User: The target is an archaeal DNA-binding protein: MKEDKEKIQKQILEMENMAKQYLSQEALVRFGNLKSAHPDKAFQVSAVICQLANEGHLKSVINDQQFKDLLLRIEPENRQSSFRIMRK
The starting binder is a nanobody: QVQLQESGGGLVQAGGSLRLSCAASGSGLSIIRMDWDRQAPGKQRELVATISTTGNIDYADSVKGRFTISRDNAKNTVYLQMNSLKPEDTAVYYCNAFVFTSSGGTADYWGQGTQVTVSS

The predicted pose of the binder on its target:
């Protein structure tokens, strides 16, 4: 029980640290704020970034605007929201 | 471009089961999340189930314990197993894909939908 929780937490930190390597300085600041306010979402976006990297889909560092767009997409949207219209 | 093709809909008696499939095809895009939505006549479209590329899963409360979403990465296919179906589940079911492109943008893709009708 205790040993399993320590393994999971280490895996979370390793994944988050790996994901940060793909973030610009501005995106890193946003990630830090996200981690403080919503650690579950910080882990979610870290997992997505690592998966994208493993699949070879990340050609360059994710800038802050791209990171914001990614955050909007990793959770289901309110279908009445106009945010989908802002897709570019 | 990503194309989504739903299949598996049909007419079924209450208490029955159906399995929906959504096959994704295309190139140069990375799908980060796939959703099943549904829309009954005269109702707003609602989220039914979601699965991320990393396997995180969530369900609408109305379907928890009855529906199961799963993914076959080798086939780029997502499934929705629907058990213990009720007349209230009658709707058009849509598969949706959300992608992050190599150029750093995002895009959404929507299937045409498949009709599920549950008779009492």
């Amino acid at each position: 029980m205790k040993e399993d929780k320590e393994k999971i937490q280490k895996q979370i930190l390793e994944m988050e640290n790996m994901a940060k390597q793909y973030l610009s300085q501005e995106a890193l600041v946003r990630f830090g704020n996200l981690k403080s306010a919503h650690p579950d979402k910080a882990f979610q976006v870290s997992a997505v970034i690592c998966q994208l990297a493993n699949e070879g889909h990340l050609k360059s560092v994710i800038n802050d605007q791209q990171f914001k767009d990614l955050l909007l997409r990793i959770e289901p949207e309110n279908r009445q929201s106009s945010f989908r219209i802002m897709r570019k | 471009q990503v194309q989504l093709q739903e299949s598996g809909g049909g007419l079924v008696q209450a208490g029955g089961s159906l399995r929906l499939s959504c096959a994704a095809s295309g190139s140069g895009l990375s799908i980060i999340r796939m959703d099943w939505d549904r829309q009954a006549p005269g109702k707003q479209r609602e989220l039914v189930a979601t699965i991320s590329t990393t396997g995180n899963i969530d369900y609408a409360d109305s379907v928890k314990g009855r529906f199961t979403i799963s993914r076959d990465n080798a086939k780029n296919t997502v499934y929705l197993q629907m058990n213990s179906l009720k007349p209230e589940d009658t709707a058009v079911y849509y598969c949706n894909a959300f992608v992050f492109t190599s150029s750093g943008g995002t895009a959404d893709y929507w299937g045409q939908g498949t009709q599920v009708t549950v008779s009492s």
What is the site like?

Advisor: It is largely helical, mixing hydrophobic residues such as target Val48, Leu52 and Leu70 with charged ones such as Asp40 and Arg73. Numbering is sequential along each chain, with no antibody scheme. All structures and mutation effects here are inferred from a model's predictions, not measured.

User: Is S30N, in CDR1, a tighter or looser binder than the parent sequence, the best design so far?

Advisor: Looser, the model predicts. Neither the serine nor the larger asparagine version has a reliable pose, so contacts cannot say why.

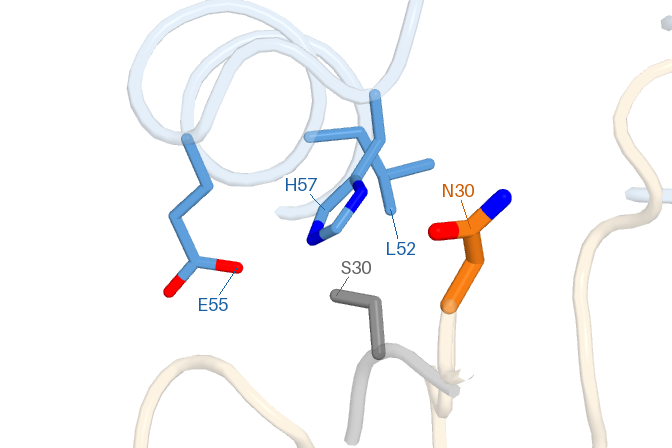
S30N near target Leu52, Glu55 and His57, with the old side chain gray, the new one orange and target residues blue. These views use one predicted model apiece and draw its polar contacts as dashes; the text follows the consensus of the predictions, so the two can differ.

User: True or false: T54F, in CDR2, outperforms the parent sequence.

Advisor: False, it is predicted to underperform. An aromatic ring replaces a small polar side chain, and the placement stays uncertain.

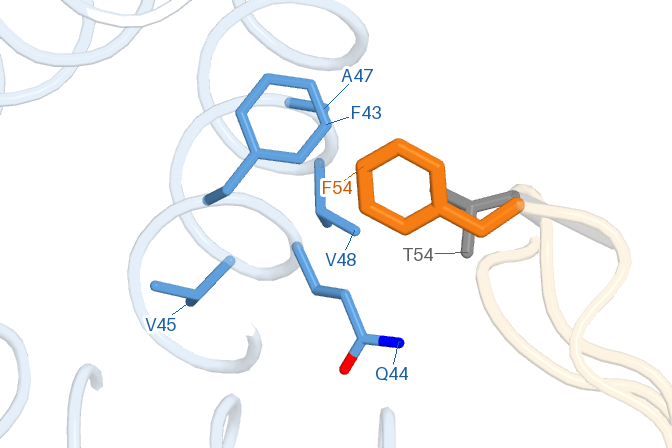
T54F near target Phe43, Gln44 and Val48, with the old binder laid onto the new pose.

User: Could T54M/F98Y boost binding?

Advisor: No, predicted binding falls. CDR2 gains a flexible hydrophobic side chain and CDR3 a hydroxyl, but neither effect is isolated and no dependable pose emerges.

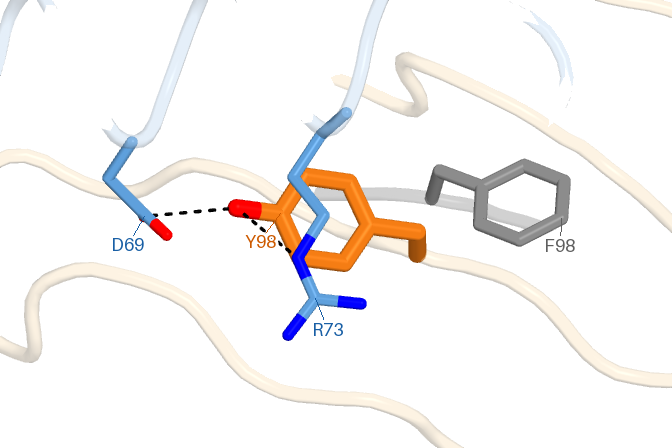
F98Y near target Asp69 and Arg73.

User: Is R33H/F100Y stronger or weaker?

Advisor: Weaker, as modelled. CDR1 loses a long positive side chain while a CDR3 ring becomes more polar. With docking still unresolved, either could be responsible.

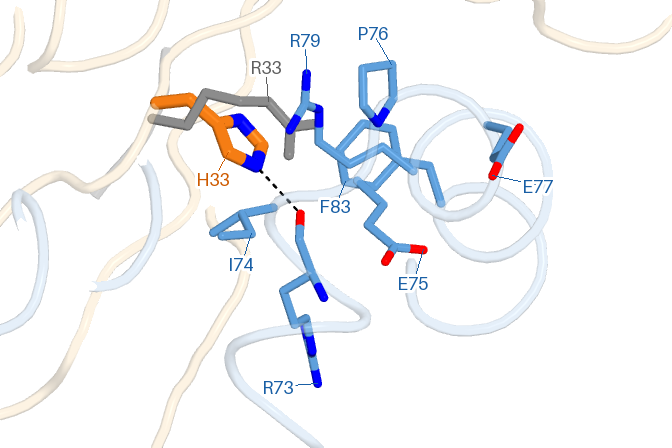
R33H near target Arg73, Glu75 and Pro76.

User: Does D108W, in CDR3, tighten or loosen binding?

Advisor: It is expected to loosen it. A negative charge gives way to a bulky ring, with no trustworthy contacts to explain the loss.

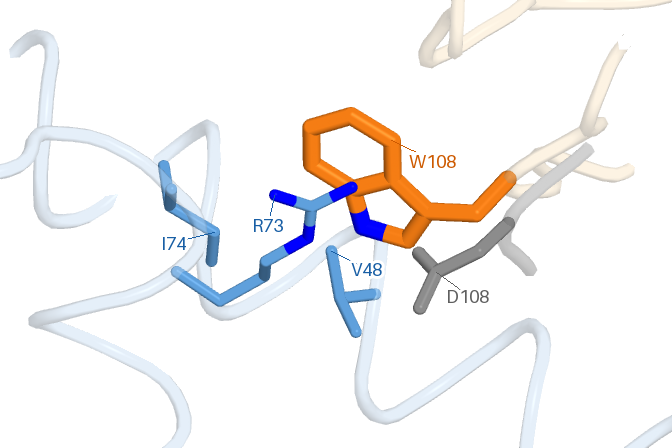
D108W near target Val48, Arg73 and Ile74, with the old binder laid onto the new pose.

User: True or false: S30K/T53R beats the parent sequence.

Advisor: False, it is predicted to do worse. Two positive charges, in CDR1 and CDR2, leave the pose unsettled, and the starting sequence remains the parent.

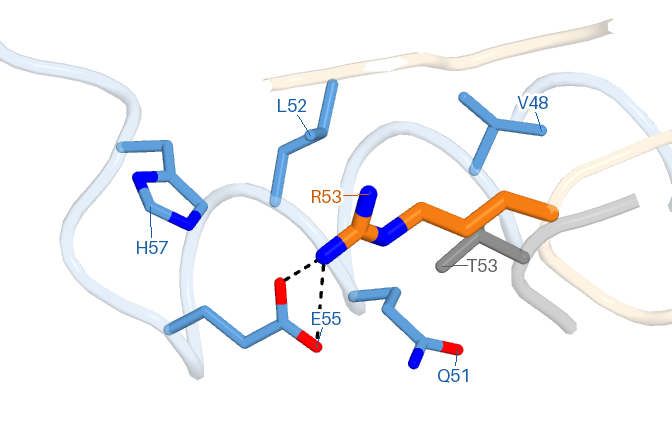
T53R near target Val48, Gln51 and Glu55.

User: Could T53V improve affinity?

Advisor: Yes, the prediction improves, and a credible pose appears. Binder Val53 rests against target Val48 and Gln51. Valine keeps threonine's shape but swaps its hydroxyl for a methyl, which probably suits the hydrophobic Val48. T53V joins the parent sequence.

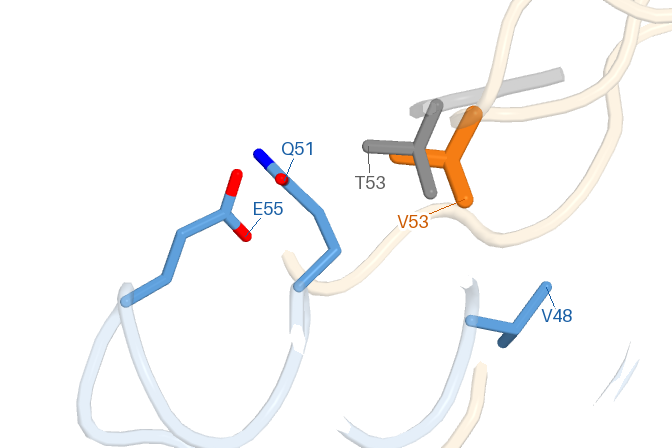
T53V near target Val48, Gln51 and Glu55.

User: Is R33K, in CDR1, stronger or weaker than this parent?

Advisor: Weaker, by prediction. Binder Arg33 hydrogen-bonds to the backbone of target Arg73 and Glu75 and lies against Glu75 and Pro76, despite the nearby positive Arg84. Lysine keeps the charge but loses the defined pose, suggesting that arginine's branched hydrogen-bonding tip matters.

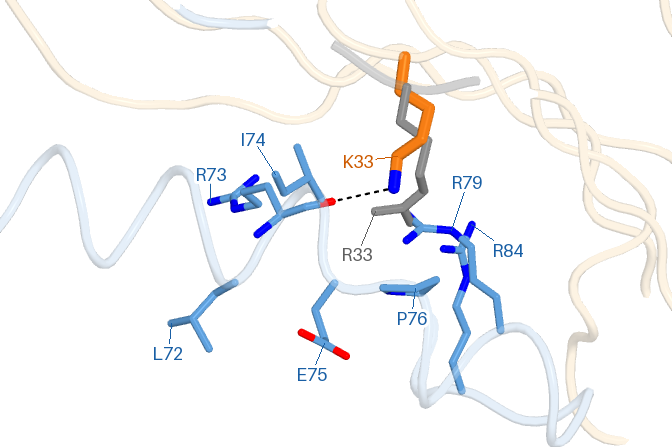
R33K near target Arg73, Glu75, Pro76 and Arg84.

User: Tighter or looser with D35S, also in CDR1?

Advisor: Much looser, the model says. Binder Asp35 forms a salt bridge with target Arg84. Neutral serine cannot, which may be why the variant has no reliable placement.

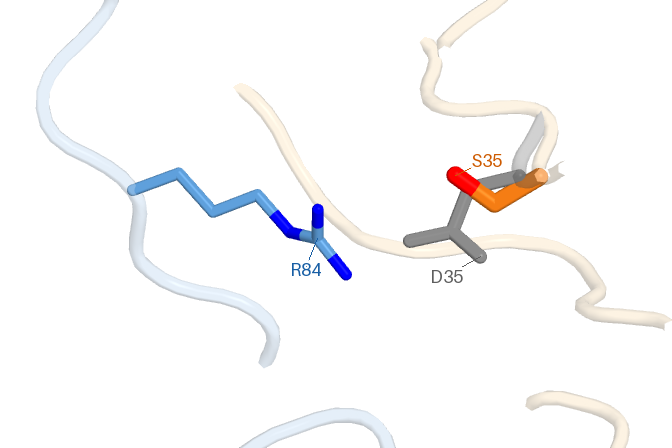
D35S near target Arg84, with the variant laid onto the earlier design's pose.

User: True or false: I32L, in CDR1, outperforms the parent sequence.

Advisor: False, it is predicted to fall far behind. Binder Ile32 nestles against target Leu70 and Ile74, whereas the leucine version cannot be placed confidently. The two are equally large and similarly hydrophobic, so branching probably matters.

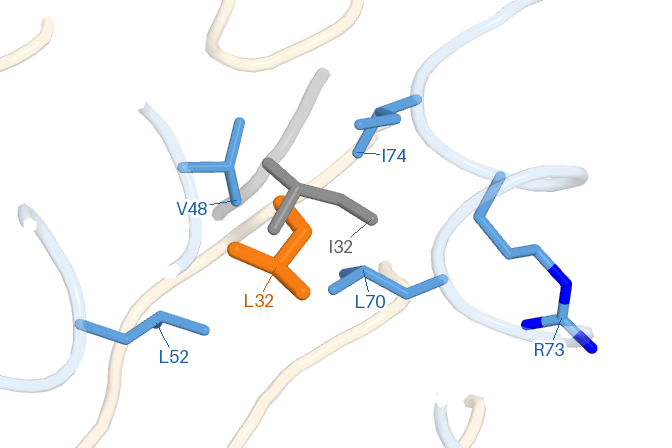
I32L near target Leu70, Arg73 and Ile74.

User: Could N56R, in CDR2, boost binding?

Advisor: Yes, predicted binding rises, and N56R is kept. Binder Asn56 only grazes target Gln44. The longer arginine lies against it and forms a salt bridge with Glu75, though close to the positive Arg79.

The pose shifts too. Binder Ser30 gains a hydrogen bond to target His57, and binder Phe100 meets target Gln66. Target Arg84 loses its salt bridges with binder Asp35 and Asp37, along with its unfavorable closeness to binder Arg33. The gain may therefore extend beyond the new charge pair.

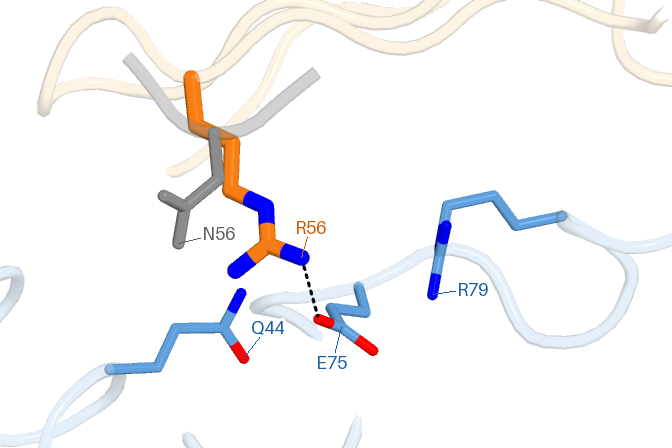
N56R near target Gln44, Glu75 and Arg79.

User: Is I57T/F100L stronger or weaker?

Advisor: Far stronger, as computed, and both mutations are carried forward. Binder position 57, in CDR2, has no lasting target contact either way. In CDR3, Phe100 touches target Leu52, Leu58, Ile62, Gln66 and Leu70, while Leu100 sits on Val48, Ile49 and Leu52 in a shifted pose. Binder Leu29 and Ser30 let go of target His57, and Ser30 now hydrogen-bonds to Gln51 and the Val48 backbone.

The smaller leucine may let the nanobody settle better on this hydrophobic helix face, but neither mutation is tested alone.

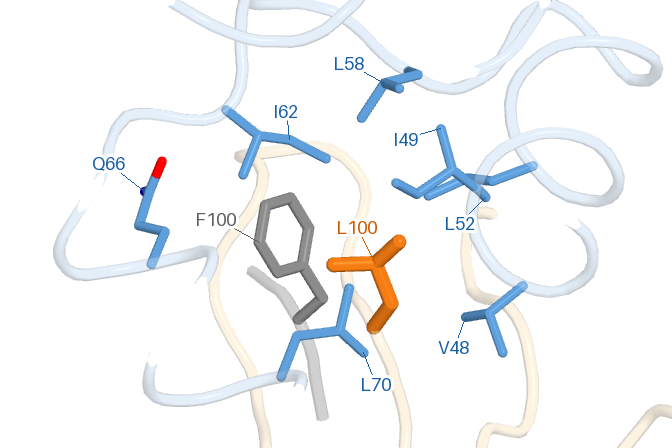
F100L among target Val48, Ile49, Leu52, Leu58, Ile62, Gln66 and Leu70.

User: Does G28I, in CDR1, bind more tightly or more loosely?

Advisor: Far more loosely, by prediction. Binder Gly28 just brushes target Leu52 and His57, and with isoleucine the pose becomes uncertain. A bulky, branched side chain may crowd this spot or restrict the loop.

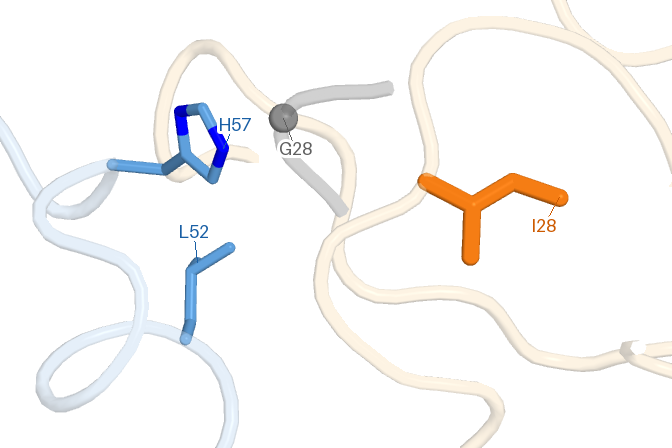
G28I near target Leu52 and His57, with the variant laid onto the earlier design's pose.

User: True or false: S52A, in CDR2, beats the parent sequence.

Advisor: False, it is expected to do much worse. Binder Ser52 hydrogen-bonds to target Gln44. Alanine removes the hydroxyl, apparently offering nothing in exchange, and no clear pose remains.

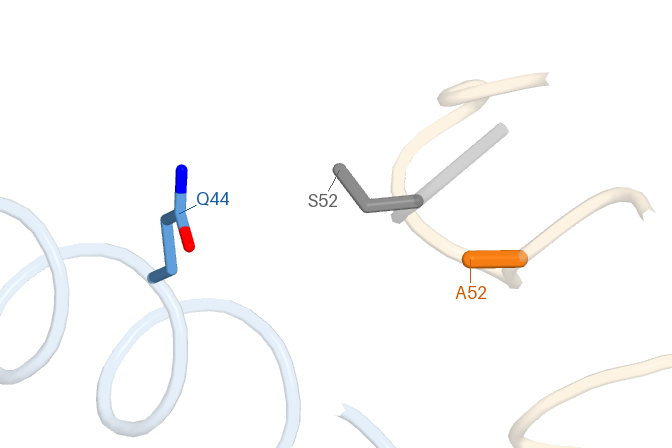
S52A near target Gln44.

User: Could G28D/S52L raise affinity?

Advisor: No, predicted binding stays about level, and the parent sequence is retained. This candidate docks differently: binder Asp28 has no persistent contact, and binder Leu52 leans on target Ile74 instead of bonding to Gln44. That hydrogen bond thus seems dispensable in another pose, perhaps because hydrophobic contact compensates, though the two mutations cannot be separated.

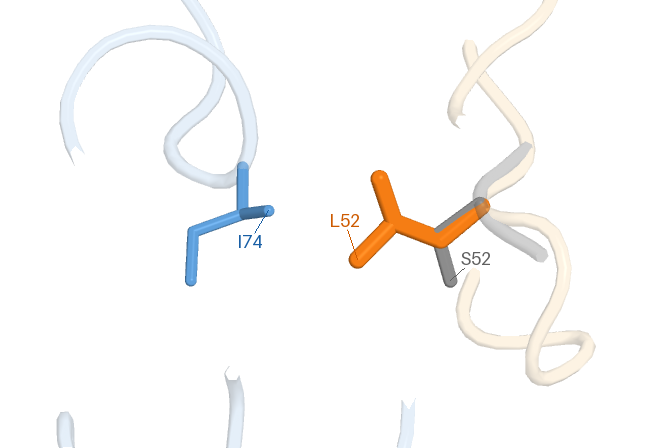
S52L near target Ile74, with the old binder laid onto the new pose.

User: Is G28D/I32V stronger or weaker?

Advisor: Weaker, in the model, and the pose again differs. Binder Ile32 touches target Val48, Leu70, Arg73 and Ile74, but the shorter valine reaches only Leu70. Binder Asp28 again finds no steady partner. Lost packing is a plausible cause, although G28D may contribute.

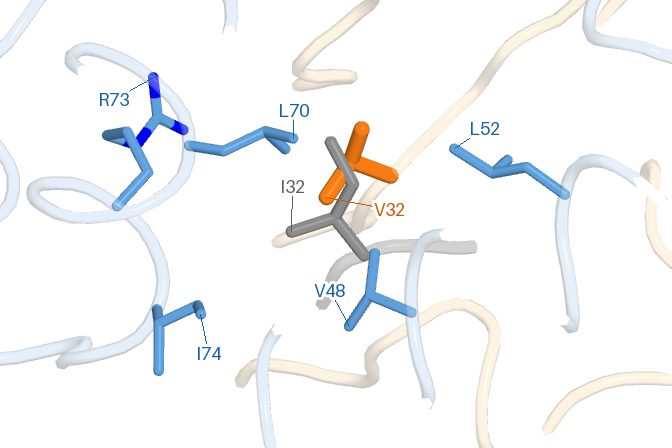
I32V near target Val48, Leu70, Arg73 and Ile74.

User: Tighter or looser with R33W?

Advisor: Much looser, as predicted, with no dependable pose. Tryptophan would relieve binder Arg33's repulsion with target Arg87, but probably cannot reproduce its hydrogen bonds to the Arg73 and Glu75 backbone. That fits the lysine result.

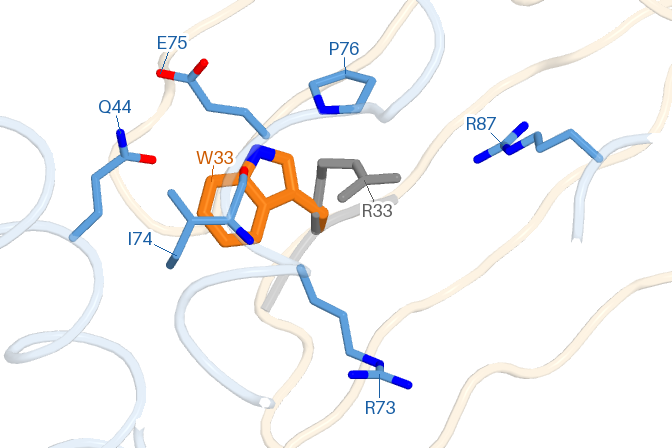
R33W near target Arg73, Glu75, Pro76 and Arg87, with the variant laid onto the earlier design's pose.

User: True or false: S102F, in CDR3, outperforms the parent sequence.

Advisor: False, predicted binding drops sharply, and the placement turns unreliable. Binder Ser102 makes a backbone-to-backbone hydrogen bond with target Lys59. Phenylalanine has the same backbone groups, so its bulk may prevent that close approach.

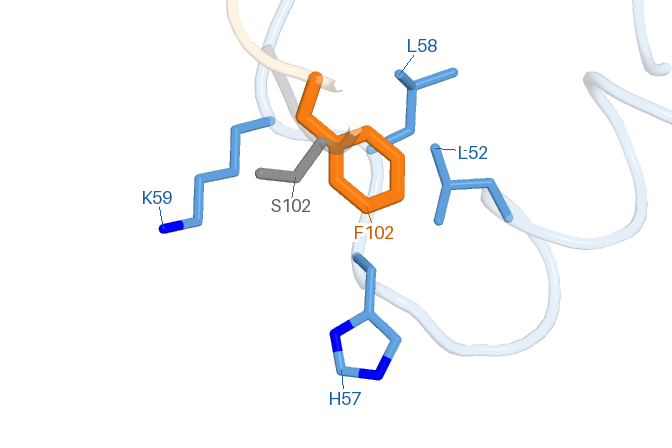
S102F near target His57, Leu58 and Lys59, with the variant laid onto the earlier design's pose.

User: Which design is best overall?

Advisor: The T53V/N56R/I57T/F100L candidate, predicted to bind far better than the start, with a moderately confident interface: QVQLQESGGGLVQAGGSLRLSCAASGSGLSIIRMDWDRQAPGKQRELVATISVTGRTDYADSVKGRFTISRDNAKNTVYLQMNSLKPEDTAVYYCNAFVLTSSGGTADYWGQGTQVTVSS

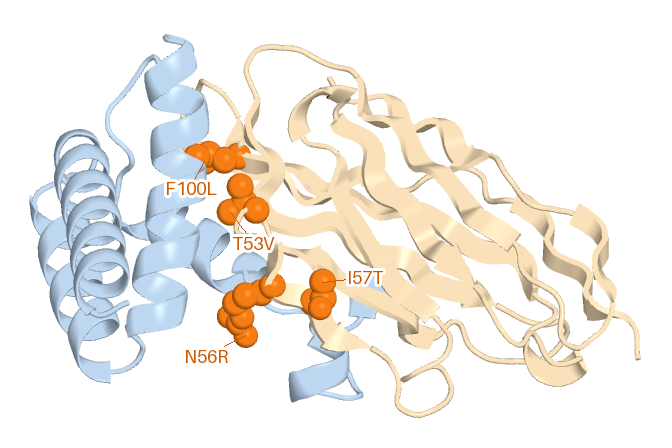
The final complex, target pale blue and binder pale orange, with side chains that differ from the start as orange spheres.

User: What does this target want from a binder?

Advisor: The predictions favor compact aliphatic side chains on its hydrophobic helices: binder Ile32 against target Val48, Leu70 and Ile74, Val53 against Val48, and Leu100, introduced alongside Thr57, against Val48, Ile49 and Leu52.

Around these, they favor precise hydrogen bonds. Binder Arg33 holds the backbone of target Arg73 and Glu75, while binder Ser30, Ser52 and Ser102 meet target Gln51, Gln44 and the Lys59 backbone, respectively.

They also favor complementary charges. In the final pose, binder Arg56 pairs with target Asp40, rather than its earlier partner Glu75. Binder Asp35 and Asp37 pair with target Arg87, Asp58 with Arg79, and Asp108 with Arg73. Since partners change with the pose, individual pairings are tentative.

The predictions argue against bulky hydrophobic residues at binder positions 28 and 102, alanine at 52, and losing the charge at 35. Even the conservative swaps I32L and R33K fare worse, so shape appears to matter alongside chemistry.